# Side-chain substitutions in a minibinder against a DUF86 domain-containing protein

A methionine near the start of the target's chain lay between two helices of the starting binder, touched by side chains from both. The target was a DUF86 domain-containing protein from Eggerthellaceae, and the binder was a 94-residue minibinder. All structures and binding changes were computed from predicted interfaces, and none was measured.

Target sequence: MRWCCMRQAARDNDQLGVIIRYCERLAASLDRFGRSYECFCGDIPFQDSCSLCLIQIGEAVARLSDEFKMAYPQIEWRRIYGMRCHLVHGYEMFDAEIAWDAIENEVPPLEAFCREHYVEGD

Starting binder: MREELEQAAEELYQEFAGAKDARVPKTLLQLAKITMAGIERSDSPEFFREATALLEEGRERLRAARDDPAEMVRILEELIREMKRLIDEDAARR

The two are predicted to dock like this:
Amino acid sequence: MRWCCMRQAARDNDQLGVIIRYCERLAASLDRFGRSYECFCGDIPFQDSCSLCLIQIGEAVARLSDEFKMAYPQIEWRRIYGMRCHLVHGYEMFDAEIAWDAIENEVPPLEAFCREHYVEGD
Amino acid sequence: MREELEQAAEELYQEFAGAKDARVPKTLLQLAKITMAGIERSDSPEFFREATALLEEGRERLRAARDDPAEMVRILEELIREMKRLIDEDAARR
């Protein structure tokens, strides 16, 4: 408890790093399989690769402290978590449109935010 | 002695984490991370005493500079460099 503030800040920072890493993995999947919705809809391995990245990003967002998220209300944290929930619960009934919308519209501003605030190194 | 260093680091962080210029909280977190790494790597009472004194002195310098974010960042960067030096010296003594 005595180190709560400093250690929480360090843990939140670690989660920003996790988000960045999975954003990079997502980009690698897009480069490998194609950067079009048409390709995405027809390619189950592509969908699976991207979905794992999106789920991990959402998990990292869920692990961010409430204090951190309240300090940065310009990021729609609940929407990102909701996206993760849809992907997890709808995996057998995969919704490519929800996933692709996240790839195009939710990830880029989140990634830019994380890169701006992330403190590298140990 | 370890607890004293942890306390000094936490108090310094808490006092200045709310600074309005974003450069200050970012550099402050960097100092916090280096200090926590040093705490984890050392069992040396000499390191704990030296690092505590550094942070206590640094805290006073930061208070004196509180209206000058550029100076606060400069002080924090000096503290980071000095903390790294203490960590390296501690490792070399073992």

Binder helix 1 lay against target Arg2, Trp3, Cys5, Met6 and Ala9. Helix 2 also reached Met6 and extended to Glu116 and Val119, near the target's C-terminus. Each variant was made from, and compared with, the best design so far, called the incumbent. All substitutions were in the binder.

## 1. Gln7 to Glu

Gln7 to Glu was a neutral substitution for predicted binding. The glutamine, in helix 1, had hydrogen-bonded to target Arg2. Despite its complementary charge, glutamate found no steady partner, and binder Met36 also lost touch with target Arg7. Neither contact appeared essential, and the starting design remained the incumbent.

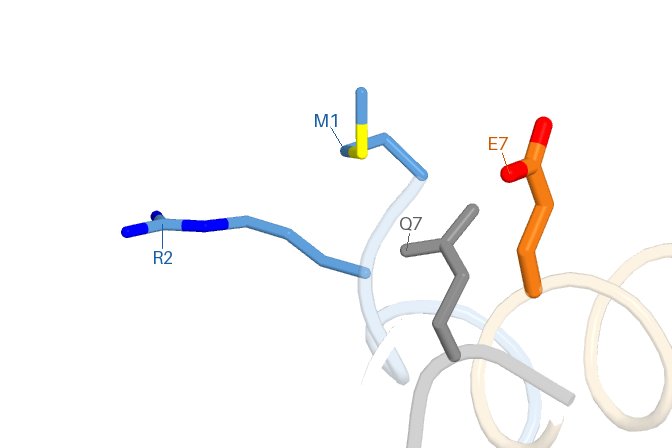
Gln7 to Glu near target Met1 and Arg2, with the old side chain gray, the new one orange and target residues blue. In every panel, a dashed line is a polar contact in that particular model; some don't hold up in repeat predictions, and the text doesn't count them.

## 2. Ala32 to Ser

Ala32 to Ser left the modelled complex about as stable as before. Both side chains rested against target Met6 from helix 2. Serine is only a little larger than alanine, which probably let it fit the same space, but it offered no advantage and was not kept.

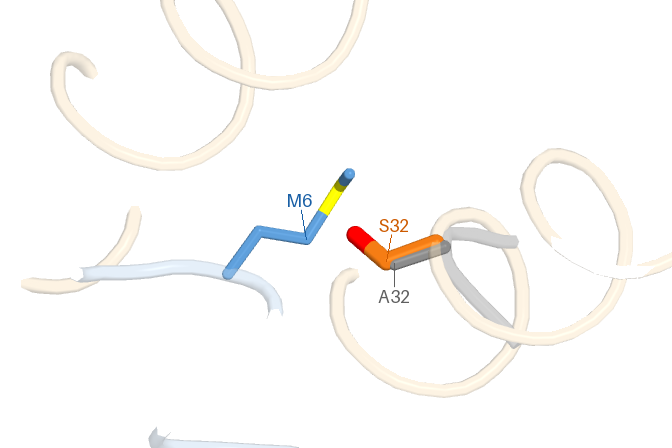
Ala32 to Ser beside target Met6.

## 3. Gln7 to Met, Glu10 to Arg and Glu11 to Arg

With Gln7 to Met, Glu10 to Arg and Glu11 to Arg, predicted affinity decreased sharply relative to the incumbent. The variant could not be placed reliably on the target. Glu11 had made no steady contact, and Gln7 had bonded to target Arg2. Glu10 had lain against target Trp3, Cys5 and Met6 and hydrogen-bonded to the backbone of the last two. A carboxylate accepts bonds from backbone NH groups and arginine's side chain cannot, making position 10 the likeliest cause, although it was not isolated.

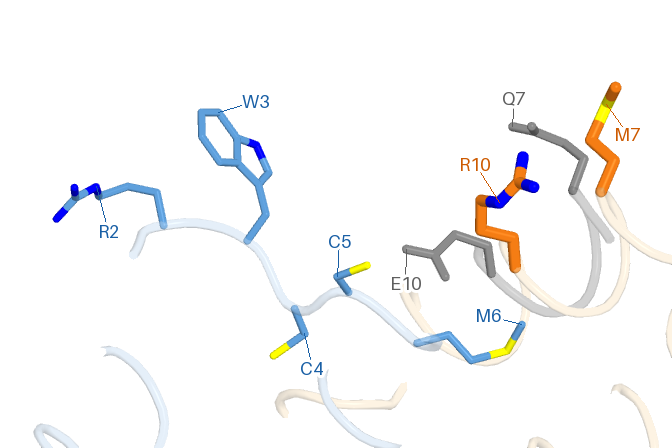
Glu10 to Arg and Gln7 to Met with target Arg2, Trp3, Cys4, Cys5 and Met6.

## 4. Met36 to Gly

Predicted affinity following Met36 to Gly was much lower. The helix 2 methionine had covered target Met6 and Arg7, and without it no dependable binding arrangement emerged. Glycine probably removed needed nonpolar surface and may also have loosened the helix.

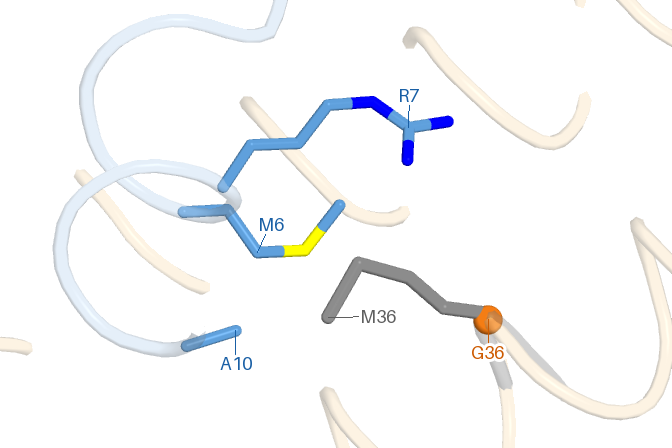
Met36 to Gly, laid onto the incumbent's pose, with target Met6, Arg7 and Ala10.

## 5. Met36 to Asn

Met36 to Asn greatly lowered computed affinity, again leaving the binder's position uncertain. Asparagine is shorter and more polar than methionine and is a poor substitute against target Met6 and the hydrocarbon stem of Arg7. Together with the glycine result, this suggested that the position needed both reach and hydrophobic character.

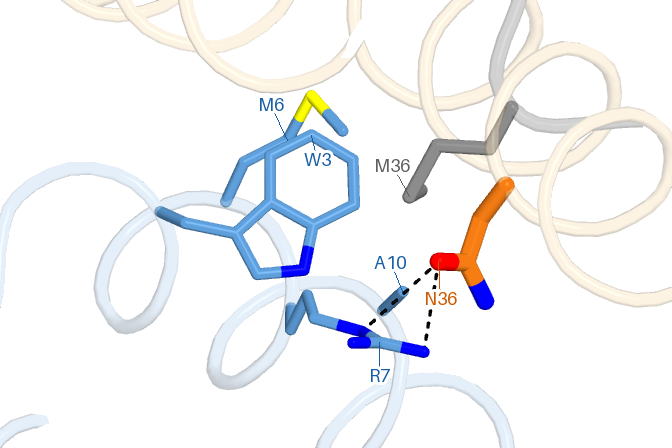
Met36 to Asn with target Trp3, Met6, Arg7 and Ala10.

## 6. Gln7 to Met

Gln7 to Met, on its own, counted as neutral for predicted binding. As with glutamate, the bond to target Arg2 disappeared, along with the contact between binder Met36 and target Arg7. The substitution was not retained, but its tolerance pointed to the arginines as the problem in variant 3.

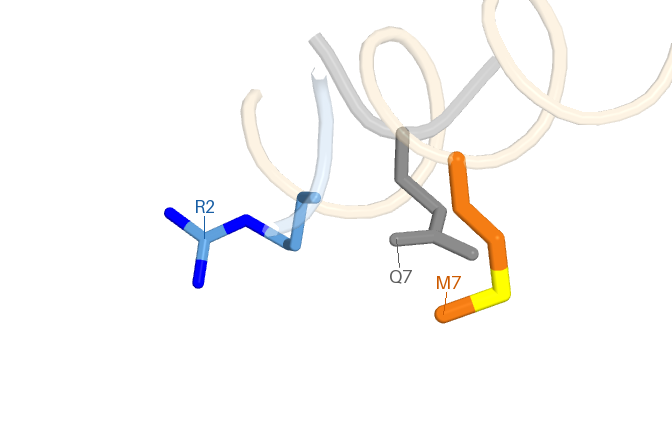
Gln7 to Met near target Arg2.

## 7. Glu10 to Gly

Glu10 to Gly destabilized the predicted complex. Glycine could not replace the side-chain hydrogen bonds to the backbone of target Cys5 and Met6, and it only grazed Trp3 and Met6. Binder Tyr13 and Gln14 also lost their packing against Cys5, suggesting that the glutamate helped seat this stretch of helix 1.

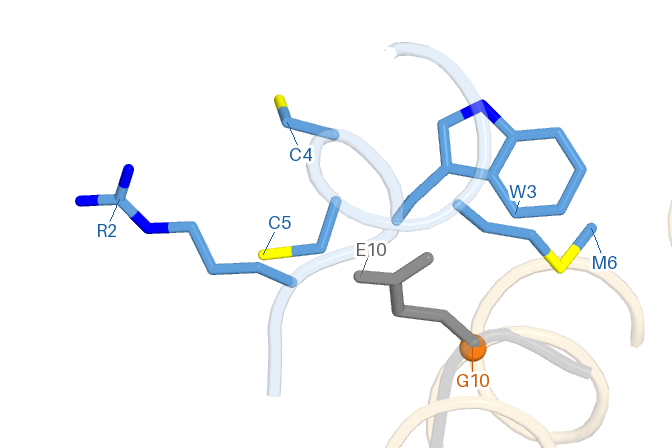
Glu10 to Gly with target Arg2, Trp3, Cys4, Cys5 and Met6.

## 8. Tyr13 to Phe, Lys26 to Glu and Ala32 to Pro

In the variant combining Tyr13 to Phe, Lys26 to Glu and Ala32 to Pro, modelled affinity fell far below the incumbent's. No trustworthy pose was obtained. Tyr13 had contacted target Cys5, Met6 and Ala9, Lys26 had bonded to the Glu116 backbone and touched Val119, and Ala32 had adjoined Met6. Proline could have distorted helix 2, and glutamate could have been repelled by Glu116, but the individual effects were not separable.

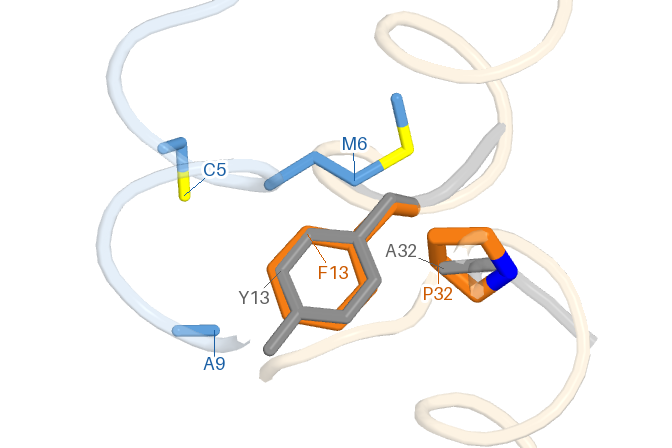
Tyr13 to Phe and Ala32 to Pro, laid onto the incumbent's pose, with target Cys5, Met6 and Ala9.

## 9. Lys33 to Met

Computed affinity after Lys33 to Met turned out higher. Both residues leaned on target Val119 from helix 2, so the contacts alone did not explain the gain. Methionine plausibly suited the valine better because it offers a similar reach without a charge that needs water. This variant became the incumbent.

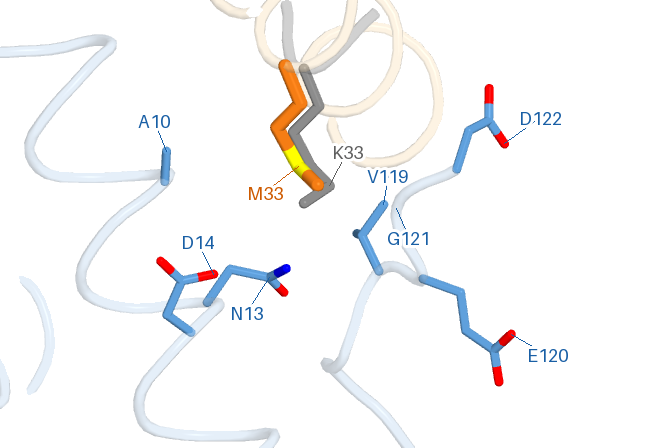
Lys33 to Met with target Ala10, Asn13, Val119 and Asp122 among the surrounding residues.

## 10. Glu10 to Arg, Lys26 to Arg and Leu29 to Ile

Glu10 to Arg, Lys26 to Arg and Leu29 to Ile together lowered predicted affinity severely. The binder no longer had a well-defined position. Glu10 and Lys26 had each hydrogen-bonded to target backbone, while Leu29 had nestled against target Ala9, Asn13 and Val119. Arginine at position 10 was shared with variant 3 and was again suspect, though the other changes may have contributed.

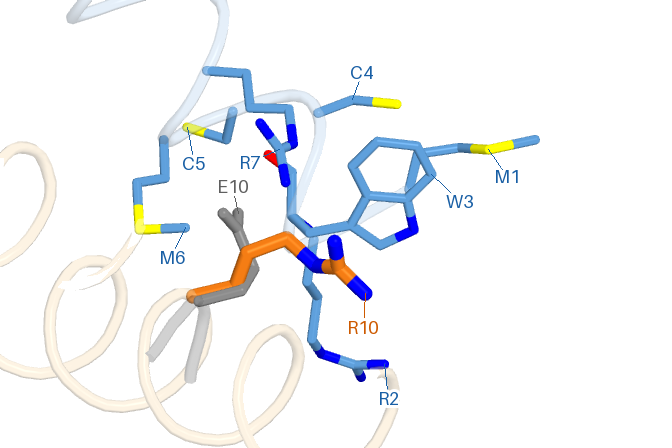
Glu10 to Arg, laid onto the incumbent's pose, with target residues Met1 through Arg7.

## 11. Ala9 to Glu

Ala9 to Glu amounted to a major downgrade in predicted binding. The helix 1 alanine had sat directly against target Met6, and the variant could not be docked convincingly. A larger, charged side chain probably had neither room nor a polar partner there.

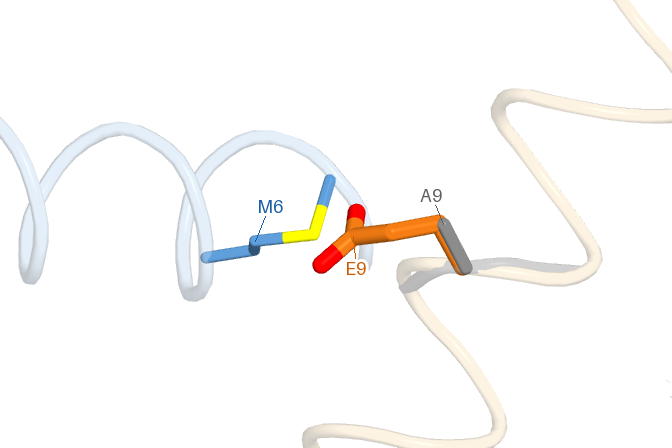
Ala9 to Glu, laid onto the incumbent's pose, beside target Met6.

## 12. Ala22 to Leu

Ala22 to Leu stabilized the modelled complex. Alanine, in helix 2, had made no lasting target contact, whereas leucine reached target Glu116 and His117. Elsewhere, binder Glu6 exchanged a salt bridge with target Arg7 for contact with Trp3, and binder Glu10 stopped packing against Met6. The added surface at position 22 apparently outweighed these shifts, and Leu22 joined Met33 in the incumbent.

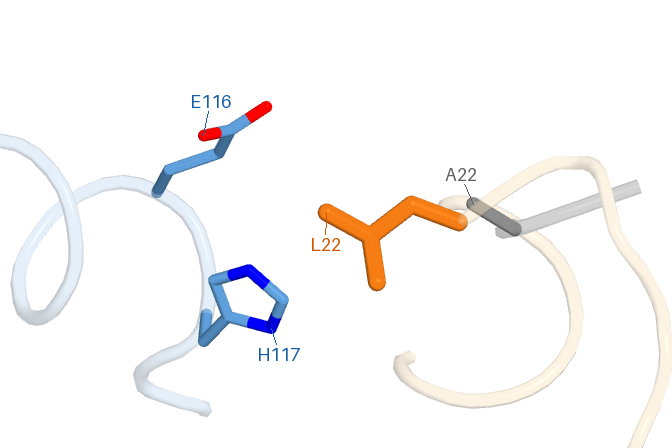
Ala22 to Leu with target Glu116 and His117.

## 13. Glu6 to Ile, Lys26 to Val and Ile34 to Asn

With Glu6 to Ile, Lys26 to Val and Ile34 to Asn, expected affinity dropped well below the incumbent's. Ile6 still touched target Trp3 but lost glutamate's hydrogen bond to it. Val26 gave up the bond to the Glu116 backbone and only brushed Glu116, His117 and Val119. Position 34 engaged the target in neither form, though asparagine might have weakened the binder's fold. No single cause could be assigned.

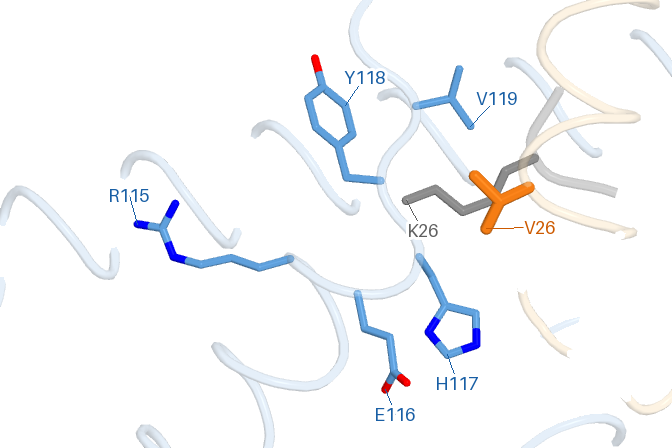
Lys26 to Val with target Arg115, Glu116, His117, Tyr118 and Val119.

## 14. Glu6 to Phe, Leu22 to Lys and Lys26 to Ser

Predicted affinity following Glu6 to Phe, Leu22 to Lys and Lys26 to Ser was far lower. Phe6 left target Trp3 for Met6 and Arg7, and Lys22 replaced leucine's packing with a salt bridge to Glu116. Ser26 lost the backbone bond and scarcely reached Val119. The new contacts did not compensate. As in variant 13, shortening residue 26 was a plausible contributor, but both variants also replaced Glu6.

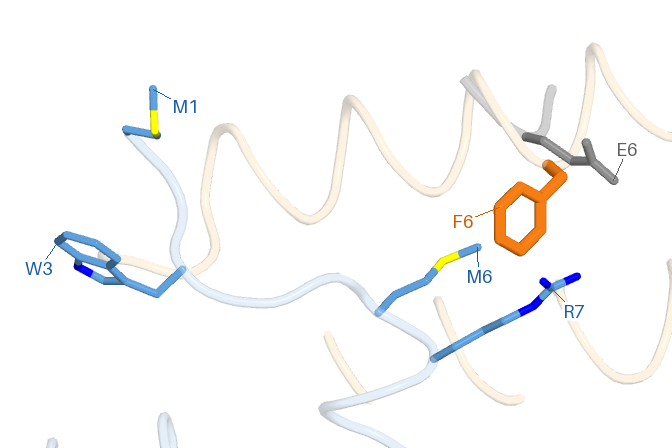
Glu6 to Phe with target Met1, Trp3, Met6 and Arg7.

## 15. Lys26 to Arg

Lys26 to Arg lowered modelled affinity. Arginine preserved the hydrogen bond to the target Glu116 backbone and the contact with Val119, but no longer lay against His117. Positive charge was therefore insufficient, and lysine's slimmer end probably fitted this stretch of the target better.

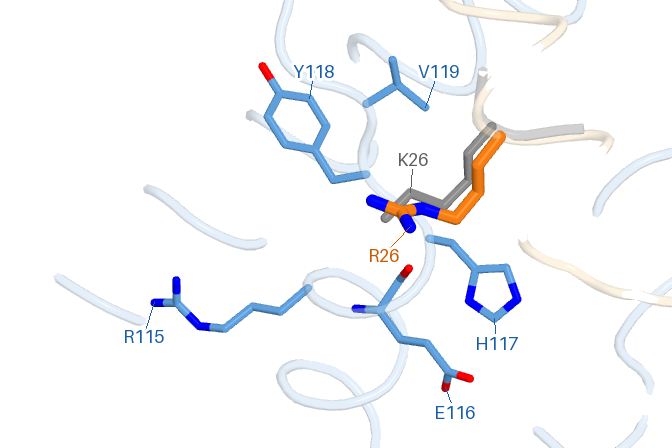
Lys26 to Arg with target Arg115, Glu116, His117, Tyr118 and Val119.

## 16. Pro25 to Arg, Ala37 to Arg and Arg41 to Glu

Pro25 to Arg, Ala37 to Arg and Arg41 to Glu were jointly an upgrade to predicted binding. None of these helix 2 positions had held a steady target contact. Arg25 now hydrogen-bonded to target Tyr72 and Arg37 formed a salt bridge with Asp122, while Glu41 remained unengaged. Binder Glu6 returned from target Trp3 to Arg7, and binder Met33 regained contact with Val119. The long arginines plausibly extended the interface, but credit could not be divided, and all three substitutions were carried forward.

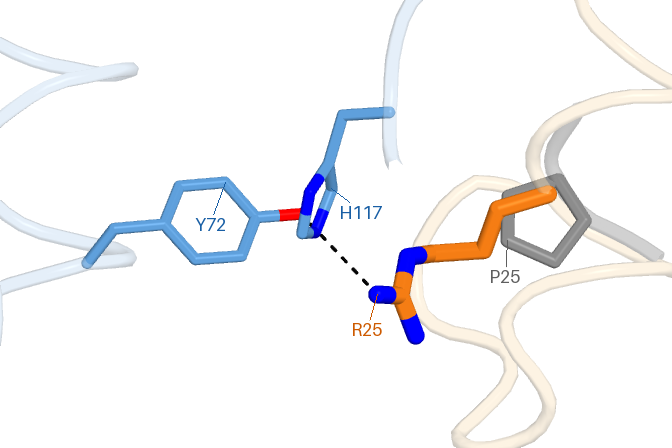
Pro25 to Arg with target Tyr72 and His117.

## 17. Gln14 to Arg, Gln30 to His and Met33 to Leu

Gln14 to Arg, Gln30 to His and Met33 to Leu left the predicted stability of the complex essentially unchanged. Residue 14 stayed marginal near target Cys5. His30 kept the Val119 contact and added a hydrogen bond to Asp122, and Leu33 touched Ala10 as well as Val119. Binder Ile34 and Met36 gained contacts with Asp122 and Ala10, respectively, but the Arg37 salt bridge to Asp122 was lost. Gains and losses may have cancelled, and the incumbent stood.

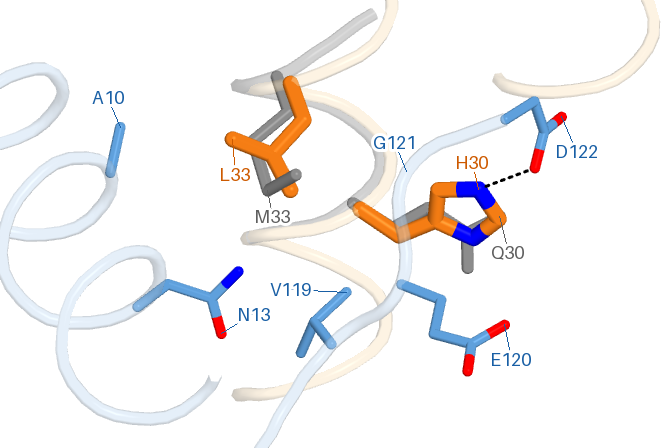
Met33 to Leu and Gln30 to His with target Ala10, Asn13, Val119 and Asp122 among the surrounding residues.

## The final design and what the predictions favored

Variant 16 was the best design overall, carrying Ala22 to Leu, Pro25 to Arg, Lys33 to Met, Ala37 to Arg and Arg41 to Glu. It was predicted to bind far better than the starting design, with a confidently modelled interface.

Final binder: MREELEQAAEELYQEFAGAKDLRVRKTLLQLAMITMRGIEESDSPEFFREATALLEEGRERLRAARDDPAEMVRILEELIREMKRLIDEDAARR

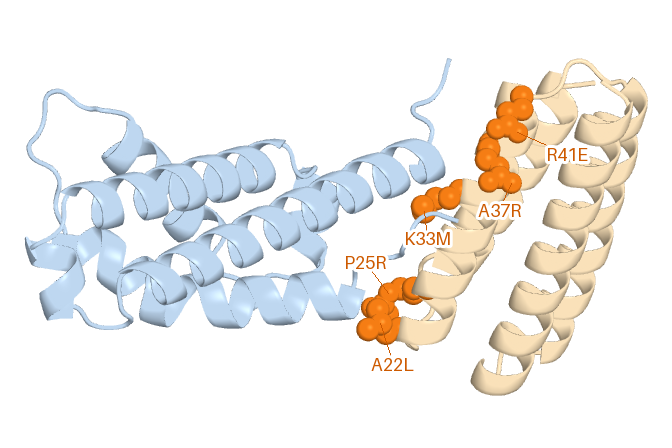
The final complex, with the target pale blue, the binder pale orange and side chains that differ from the start shown as orange spheres.

The predictions favored close, largely nonpolar packing around target Met6: a small residue at binder position 9, alanine or serine at 32, and a long hydrophobic side chain at 36. Tyr13 and Leu29 also lined the interface, though neither was tested alone. Toward the target's C-terminus, leucine at 22 was favored against Glu116 and His117, and methionine at 33 against Val119.

The preferred backbone anchors were glutamate at binder position 10 and lysine at 26. Arginines at 25 and 37, reaching target Tyr72 and Asp122, were favored as part of a combined change, while position 7 tolerated both replacements tried. The predictions argued against glutamate at 9, glycine or asparagine at 36, and replacing either anchor, even by exchanging lysine for arginine.